An arginine on one of the target's helices stood out at the binding site, a long, positively charged side chain on a surface that also offered a lysine, a methionine and a cluster of isoleucines on strands. The target was a barstar family protein from an Erysipelotrichia bacterium, and the binder was a nanobody (VHH). All structures and binding effects were computed with a model, not measured.

Target sequence: MNIYILNGKMFTTKKEAYSYLKRILPLPTYFSNNLDSLYDCLVDYLQNATIILINQKDLLDNLNDYGKNIIDVFEDVTKNVENFTFIKQ

Starting nanobody: QVQLVQSGGGLVQAGGSLRLSCAASVRIDDDVQMGWYRQAPGKQRELVADIFNENLIVYADSGKGRFTISRDNAKNTVYLQMNRLKPEDTAVYYCHAVFDGDGPTEAWGQGTQVTVSS

Co-folded model of the target and the binder:
């Protein structure tokens, strides 16, 4: 079981969000910095993982609807992949 | 301007121990995420350990069971205790902080070399 902390304060722009995600998560080099690619890569590469998002308010304040879409991707992976857990704090 | 000043490191034989320290120029508390990263020659910078508070500590597999992250908020300092060091642990180690409130979002330390000889 691998645990990852994502800090919502680091999601300052779309570009910085994907740079940050690539730094923290074991995403493959072909990751395309978009929501569809994020979903596919999480399903394929982060099995048996727990993602803890702290400071989600900052993520939403910085990115608005796009921030909600990022959160929805993580929630969708949790619903469709056994042994993937997403915790918001 | 926030600075993270690292100390410790150096040359050590395999099986040995080192303690890295990182002092912040501003107050750190439990709302400040602290962490240690490392970068070996020809490799990307990778997470070693993260700490938010005593109940949220994460270790990368490479150092799990051998490395311990801790913080002393009274001294504005985060530590990385590294035991049973291996040649594979040879890298430049960087302290990292993500701040709360007004000011810069993050800061990195200057880096310190850890070299583990066989």
């Amino acid at each position: 079981m691998n645990i990852y902390i994502l800090n919502g304060k680091m999601f300052t722009t779309k570009k910085e969000a994907y740079s940050y995600l690539k730094r923290i998560l074991p995403l493959p080099t072909y990751f395309s910095n978009n929501l569809d690619s994020l979903y596919d890569c999480l399903v394929d590469y982060l099995q048996n993982a727990t993602i803890i998002l702290i400071n989600q308010k900052d993520l939403l304040d910085n990115l608005n609807d796009y921030g909600k879409n990022i959160i929805d991707v993580f929630e969708d992976v949790t619903k469709n992949v056994e042994n993937f857990t997403f915790i918001k704090q | 301007q926030v600075q993270l000043v690292q100390s410790g490191g150096g040359l050590v034989q395999a099986g040995g121990s080192l303690r890295l320290s990182c002092a912040a120029s501003v107050r750190i508390d439990d709302d400040v995420q602290m962490g240690w990263y490392r970068q070996a020659p020809g490799k990307q910078r990778e997470l070693v350990a993260d700490i938010f508070n005593e109940n949220l500590i994460v270790y990368a597999d490479s150092g799990k069971g051998r490395f311990t992250i801790s913080r002393d908020n009274a001294k504005n300092t985060v530590y990385l205790q590294m035991n049973r060091l291996k040649p594979e642990d040879t890298a430049v180690y960087y302290c990292h902080a993500v701040f709360d409130g007004d000011g810069p979002t993050e800061a990195w330390g200057q880096g310190t070399q850890v070299t583990v000889s066989s």

Numbering is sequential along each chain and follows no antibody scheme. At the start, the binder's CDR2 covered the target's isoleucines, with Phe52 on Ile54, Leu56 on Ile5 and Ile52, and Val58 on Ile3 and Ile5. From CDR3, Val98 lay against target Lys9 and Met10, Thr105 touched Lys9, and Asp100 and Glu106 formed salt bridges with Lys9 and Arg23, respectively. Gln33 in CDR1 hydrogen-bonded to target Asn7, and framework Tyr37 rested on Arg23. This design was the first running best.

The first mutant, Val58Glu, ranked far lower. Valine had rested on target Ile3 and Ile5, and with glutamate the nanobody could not be placed reliably. Pressing a carboxylate against two hydrocarbon side chains probably cost it its water with nothing offered in return.

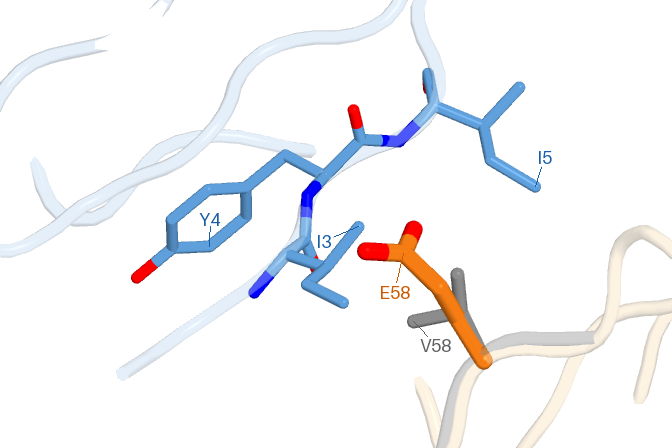
Val58Glu laid onto the earlier pose near target Ile3, Tyr4 and Ile5, with the old side chain gray, the new one orange and target residues blue. In every panel, a dashed line is a polar contact in that particular model; the text counts only contacts that most of the models share.

Glu106Tyr was predicted to diminish binding greatly. The glutamate had both touched target Met10 and paired with Arg23, whereas the mutant had no dependable binding mode. Tyrosine is neutral, so losing the charge pair was a likely cause.

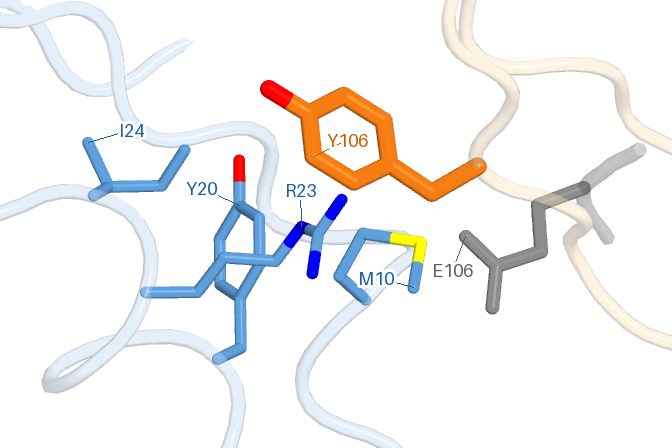
Glu106Tyr with target Met10, Tyr20, Arg23 and Ile24.

Combining Phe52Tyr, His96Lys and Glu106Lys gave a much poorer predicted binder, with no convincing complex. Phe52 had covered target Ile54, His96 in CDR3 had grazed Arg23, and Glu106 had paired with that arginine. Two lysines near Arg23 may have repelled it, though the three effects could not be separated.

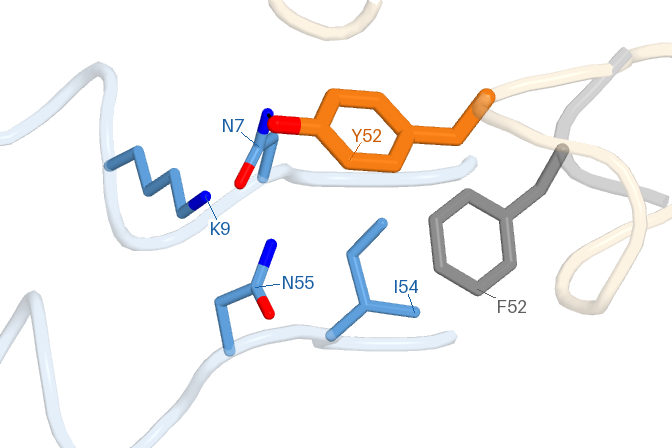
Phe52Tyr with target Asn7, Lys9, Ile54 and Asn55.

With Asp50Pro, Phe52Arg and Phe99Leu, predicted affinity was far lower. Asp50 in CDR2 and Phe99 in CDR3 had only brushed target Ile5 and Lys9, respectively, while Phe52 had sat on Ile54. The mutant's placement was uncertain. Proline could have distorted the backbone, or arginine could have suited the nonpolar patch badly.

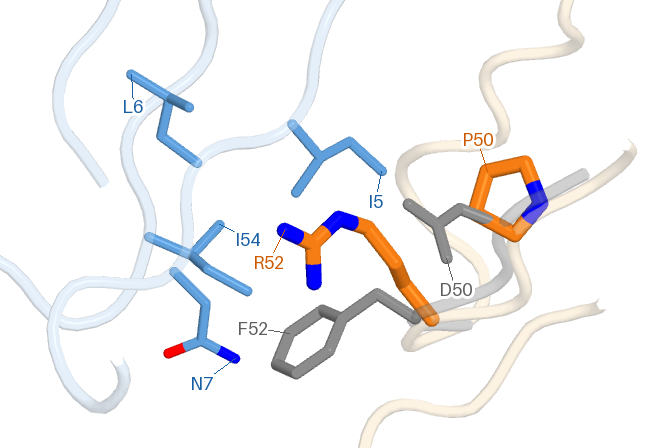
Phe52Arg and Asp50Pro laid onto the earlier pose, with target Ile5, Leu6, Asn7 and Ile54.

Val98Ser ranked far below the starting design, which remained the running best. Valine had nestled against target Lys9 and Met10, and serine yielded no trustworthy pose. A small polar side chain presumably offered too little nonpolar surface to the methionine and the lysine's carbon chain.

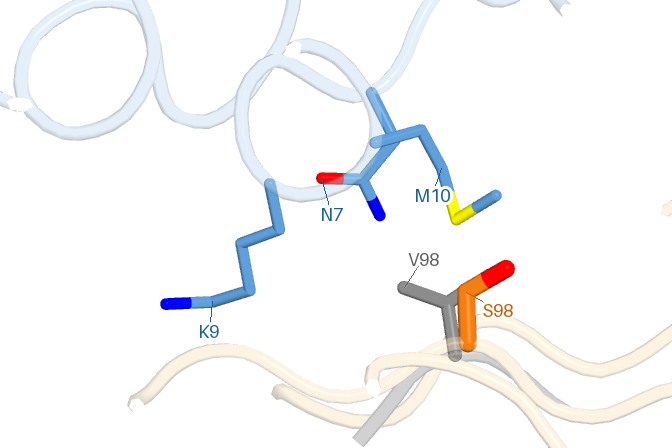
Val98Ser laid onto the earlier pose, with target Asn7, Lys9 and Met10.

Met34Ser in CDR1 was predicted to boost binding and became the running best. Neither residue held a lasting contact with the target, but the pose shifted. Binder Gln33 gained packing against Ile54, Asp50 settled onto Ile5, and framework Asp61 hydrogen-bonded to the backbone of target Met1, while Tyr37 left Arg23. This position usually faces the nanobody's core, so the effect was probably indirect.

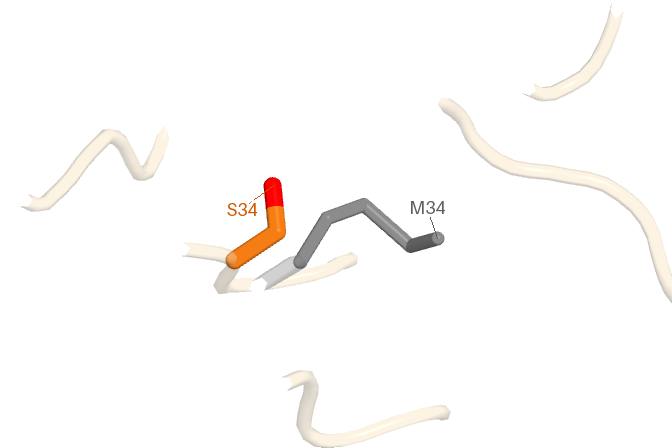
Met34Ser, with no target residue close enough to draw.

Adding Asp30Asn left predicted affinity about the same, and the mutant was set aside. This CDR1 position had no persistent target contact before or after, which may be why its charge mattered little.

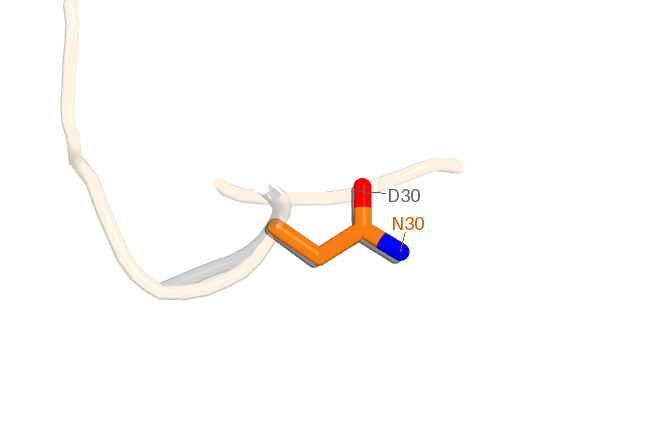
Asp30Asn, with no target residue within drawing range.

Thr105Val made a better predicted binder and joined Met34Ser in the running best. By this stage Thr105 no longer touched the target steadily, and neither did the valine. The new contacts came from the framework, where Gln44 met target Pro26 and Arg45 hydrogen-bonded to the backbone of target Arg23. Replacing a hydroxyl with a methyl may have altered how CDR3 sat, but no local contact explained the gain.

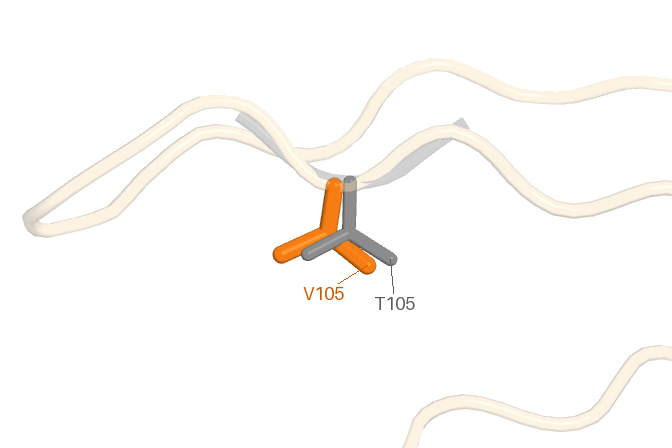
Thr105Val, with no target residue near enough to show.

Val98Ile ranked about level with the running best and was not adopted. Valine now lay against target Asn7 and Met10, and isoleucine kept both while also reaching Tyr20. There seemed to be room for another carbon, although the added contact brought no clear benefit.

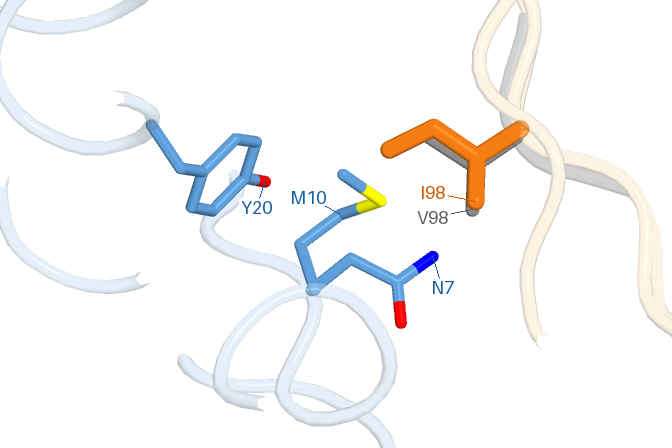
Val98Ile with target Asn7, Met10 and Tyr20.

Predicted affinity was much lower for Asp100Trp. Tryptophan still leaned on target Lys9 but could not keep the salt bridge. Binder Pro104 gained contact with Met10, while Gln33 lost its packing on Ile5 and Val98 left Asn7. The lysine apparently needed an opposite charge more than a broad surface.

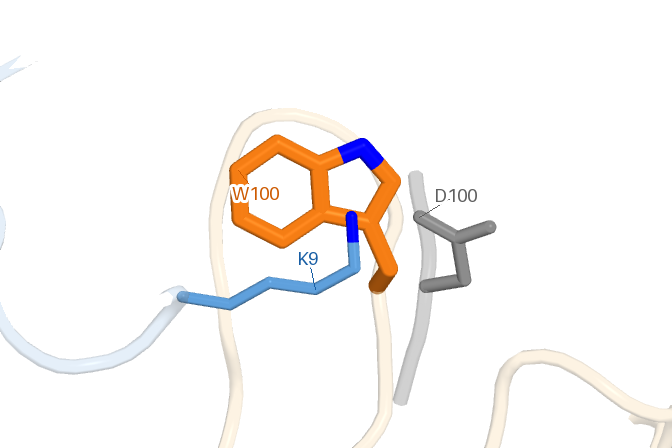
Asp100Trp with target Lys9.

Glu106Leu was a far poorer predicted binder. Leucine touched both target Met10 and Arg23, but the salt bridge was gone. Elsewhere, binder Leu47 reached Ile3 and Phe52 reached Asn55, while Gln33 lost Ile5 and Gln44 lost Pro26. Together with the tyrosine mutant, this suggested that packing could not replace the negative charge at 106.

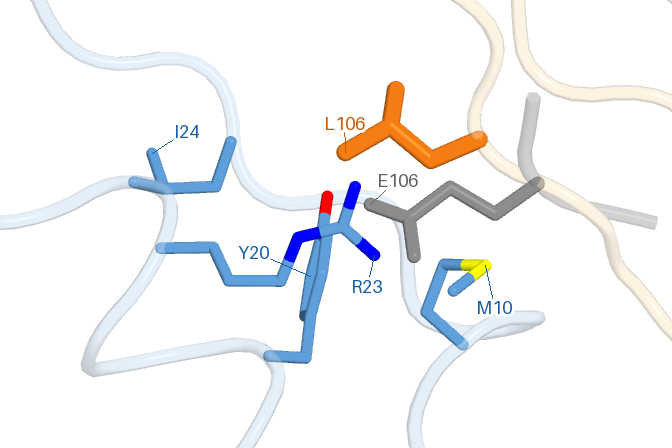
Glu106Leu with target Met10, Tyr20, Arg23 and Ile24.

Phe52Thr made little difference to predicted affinity, so the running best stood. The smaller threonine still contacted target Ile54. Binder Leu47 gained Ile3 and Ile5, and Asn53 hydrogen-bonded to target Asn55, perhaps offsetting the loss of Gln33's hold on Ile5 and Gln44's on Pro26. An aromatic ring appeared dispensable here.

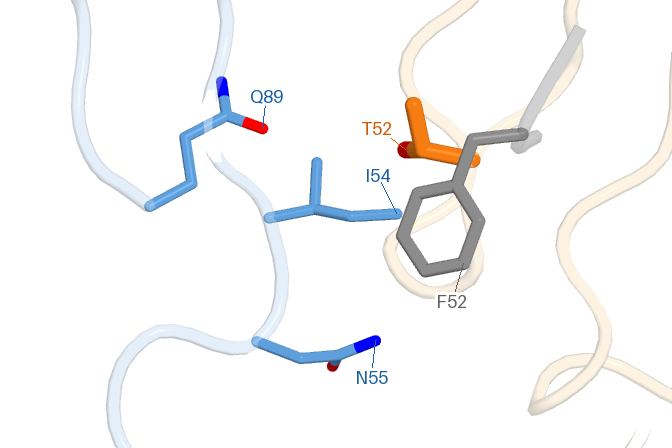
Phe52Thr with target Ile54, Asn55 and Gln89.

Val58Ile ranked lower than the running best. Valine had spanned target Ile3 and Ile5, whereas isoleucine sat on Ile5 and Ile52. Binder Leu47 picked up Ile3 and Ile5 and Glu106 touched Tyr20, as Gln33 parted from Ile5 and Gln44 from Pro26. Size, as well as nonpolar character, seemed to matter at this position.

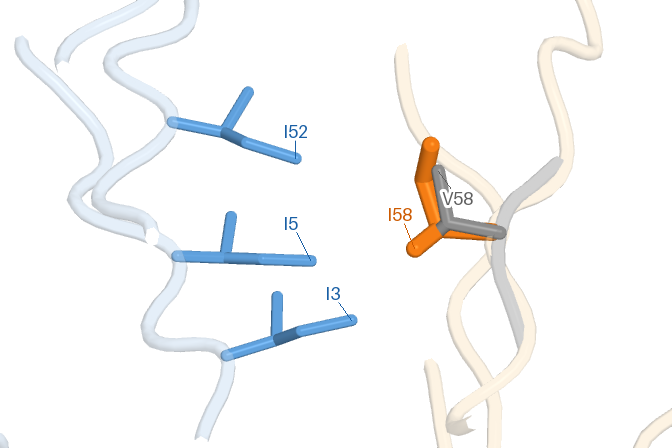
Val58Ile with target Ile3, Ile5 and Ile52, the old binder laid onto the new pose.

Together, Gln33Tyr, Val58Ser and Asp100Tyr were predicted to diminish binding sharply. The nanobody took a different pose. Tyr33 kept glutamine's contacts with target Ile5, Ile54 and Asn7, except for the hydrogen bond to the Ile5 backbone. Position 58 moved from the isoleucines to target Met10 and Tyr20, and position 100 abandoned Lys9 for Ile5 and Ile52. No single mutation could be blamed for the rearrangement.

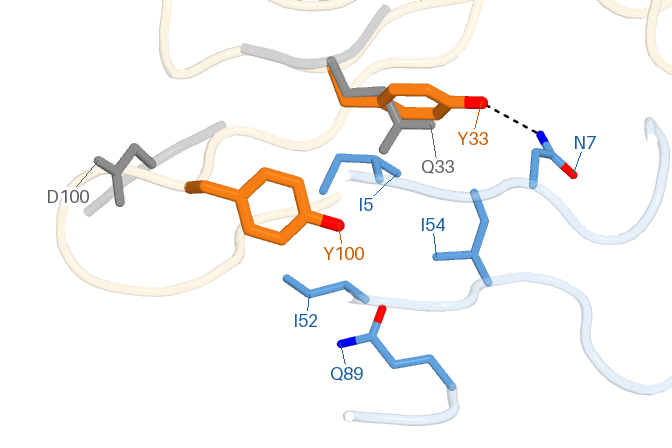
Gln33Tyr and Asp100Tyr with target Ile5, Asn7, Ile52, Ile54 and Gln89, the old binder laid onto the new pose.

The mutant carrying Asp30Asn, Val98Ile and Gly101Leu ranked higher, and all three mutations entered the running best. Ile98 again added target Tyr20 to Asn7 and Met10, while positions 30 and 101 had no stable target contact before or after. The first two mutations had each been neutral alone, which pointed to Gly101Leu or to the combination. Replacing glycine might have stiffened CDR3, but that mutation was not tested by itself.

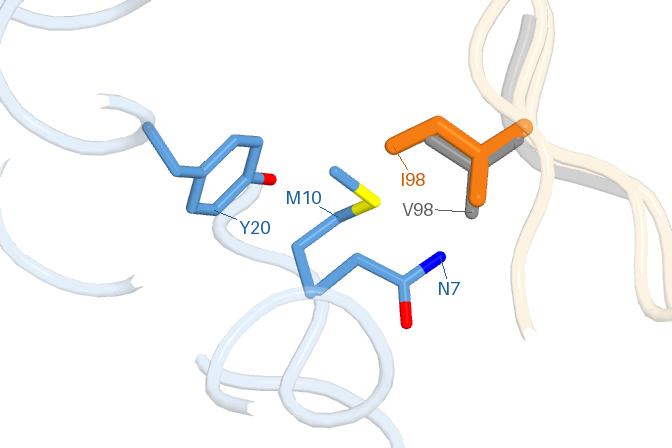
Val98Ile, one of the three mutations, with target Asn7, Met10 and Tyr20.

For Asp50Ile, predicted affinity was far lower. Both side chains lay against target Ile5. Binder Asp31 gained a salt bridge with Lys9 and a backbone hydrogen bond to Asn55, while Gln33 lost Ile5 and Gln44 lost Pro26. Those losses had been tolerated with Phe52Thr, so the contacts did not explain the drop.

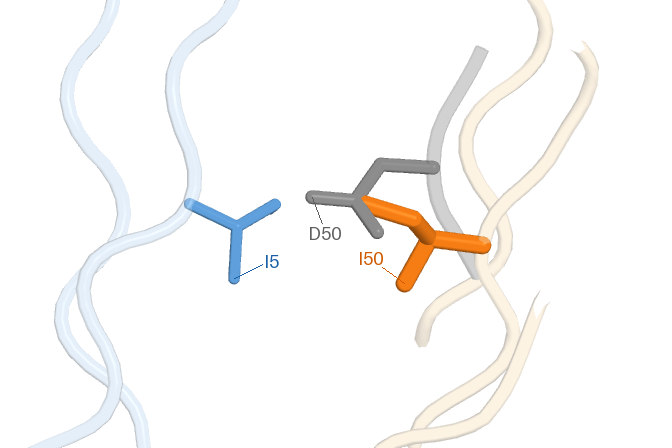
Asp50Ile with target Ile5.

Gln33Phe produced a much poorer predicted binder, whose position on the target was unresolved. Glutamine had hydrogen-bonded to target Asn7 and the Ile5 backbone while lying against Ile5 and Ile54. Phenylalanine's ring can make neither bond, and its bulk may also have fitted badly.

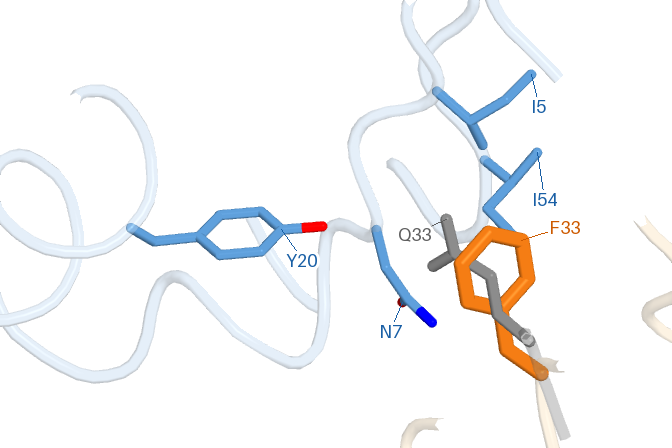
Gln33Phe with target Ile5, Asn7, Tyr20 and Ile54.

Gln33Glu ranked about the same as the running best and was not kept. Glutamate gave up target Ile5 but retained the Asn7 hydrogen bond and the Ile54 contact. Binder Leu47 gained Ile3 and Ile5 and Phe52 gained Asn55, while Leu56 left Ile5 and Ile52 and Asp61 lost its packing against Met1. A polar side chain of glutamine's shape that still reached Asn7 appeared sufficient.

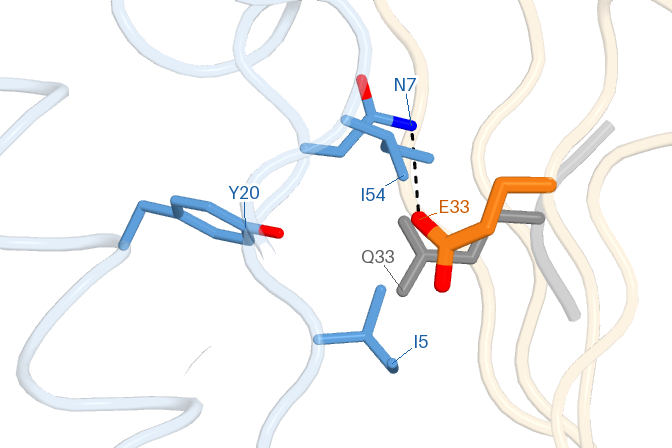
Gln33Glu with target Ile5, Asn7, Tyr20 and Ile54.

The overall best design carried Asp30Asn, Met34Ser, Val98Ile, Gly101Leu and Thr105Val. It ranked far higher than the start, and its interface was predicted with confidence. Of the five changed residues, only Ile98 steadily touched the target.

Final nanobody: QVQLVQSGGGLVQAGGSLRLSCAASVRIDNDVQSGWYRQAPGKQRELVADIFNENLIVYADSGKGRFTISRDNAKNTVYLQMNRLKPEDTAVYYCHAIFDLDGPVEAWGQGTQVTVSS

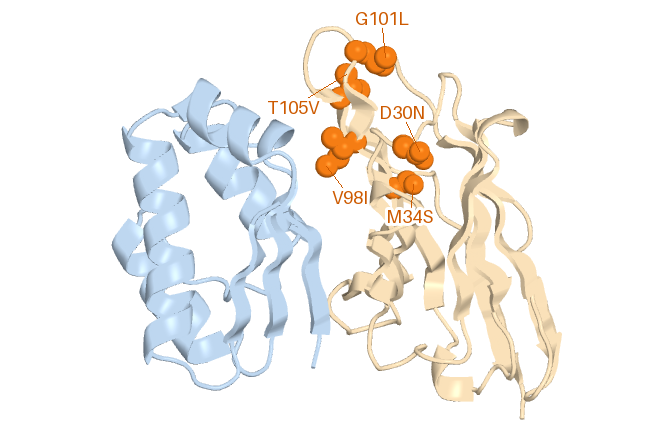
The final complex, with the target pale blue, the binder pale orange and the side chains that differ from the start as orange spheres.

Against this target, the predictions favored acidic residues at binder positions 100 and 106 to pair with Lys9 and Arg23, and valine or isoleucine at 98 against Met10. Over the target's strands, they favored valine at 58 on Ile3 and Ile5, aspartate at 50 beside Ile5, and glutamine or glutamate at 33 to bond with Asn7. Position 52 accepted phenylalanine or threonine against Ile54. Binder Leu56, Pro104 and the framework's Gln44, Arg45 and Asp61 completed the interface but were not varied. The predictions rewarded keeping these contacts while adjusting nearby positions off the interface, such as 34 and 105. They disfavored trading either salt bridge for bulk, placing a charged or larger residue at 58, and introducing serine at 98, isoleucine at 50 or phenylalanine at 33.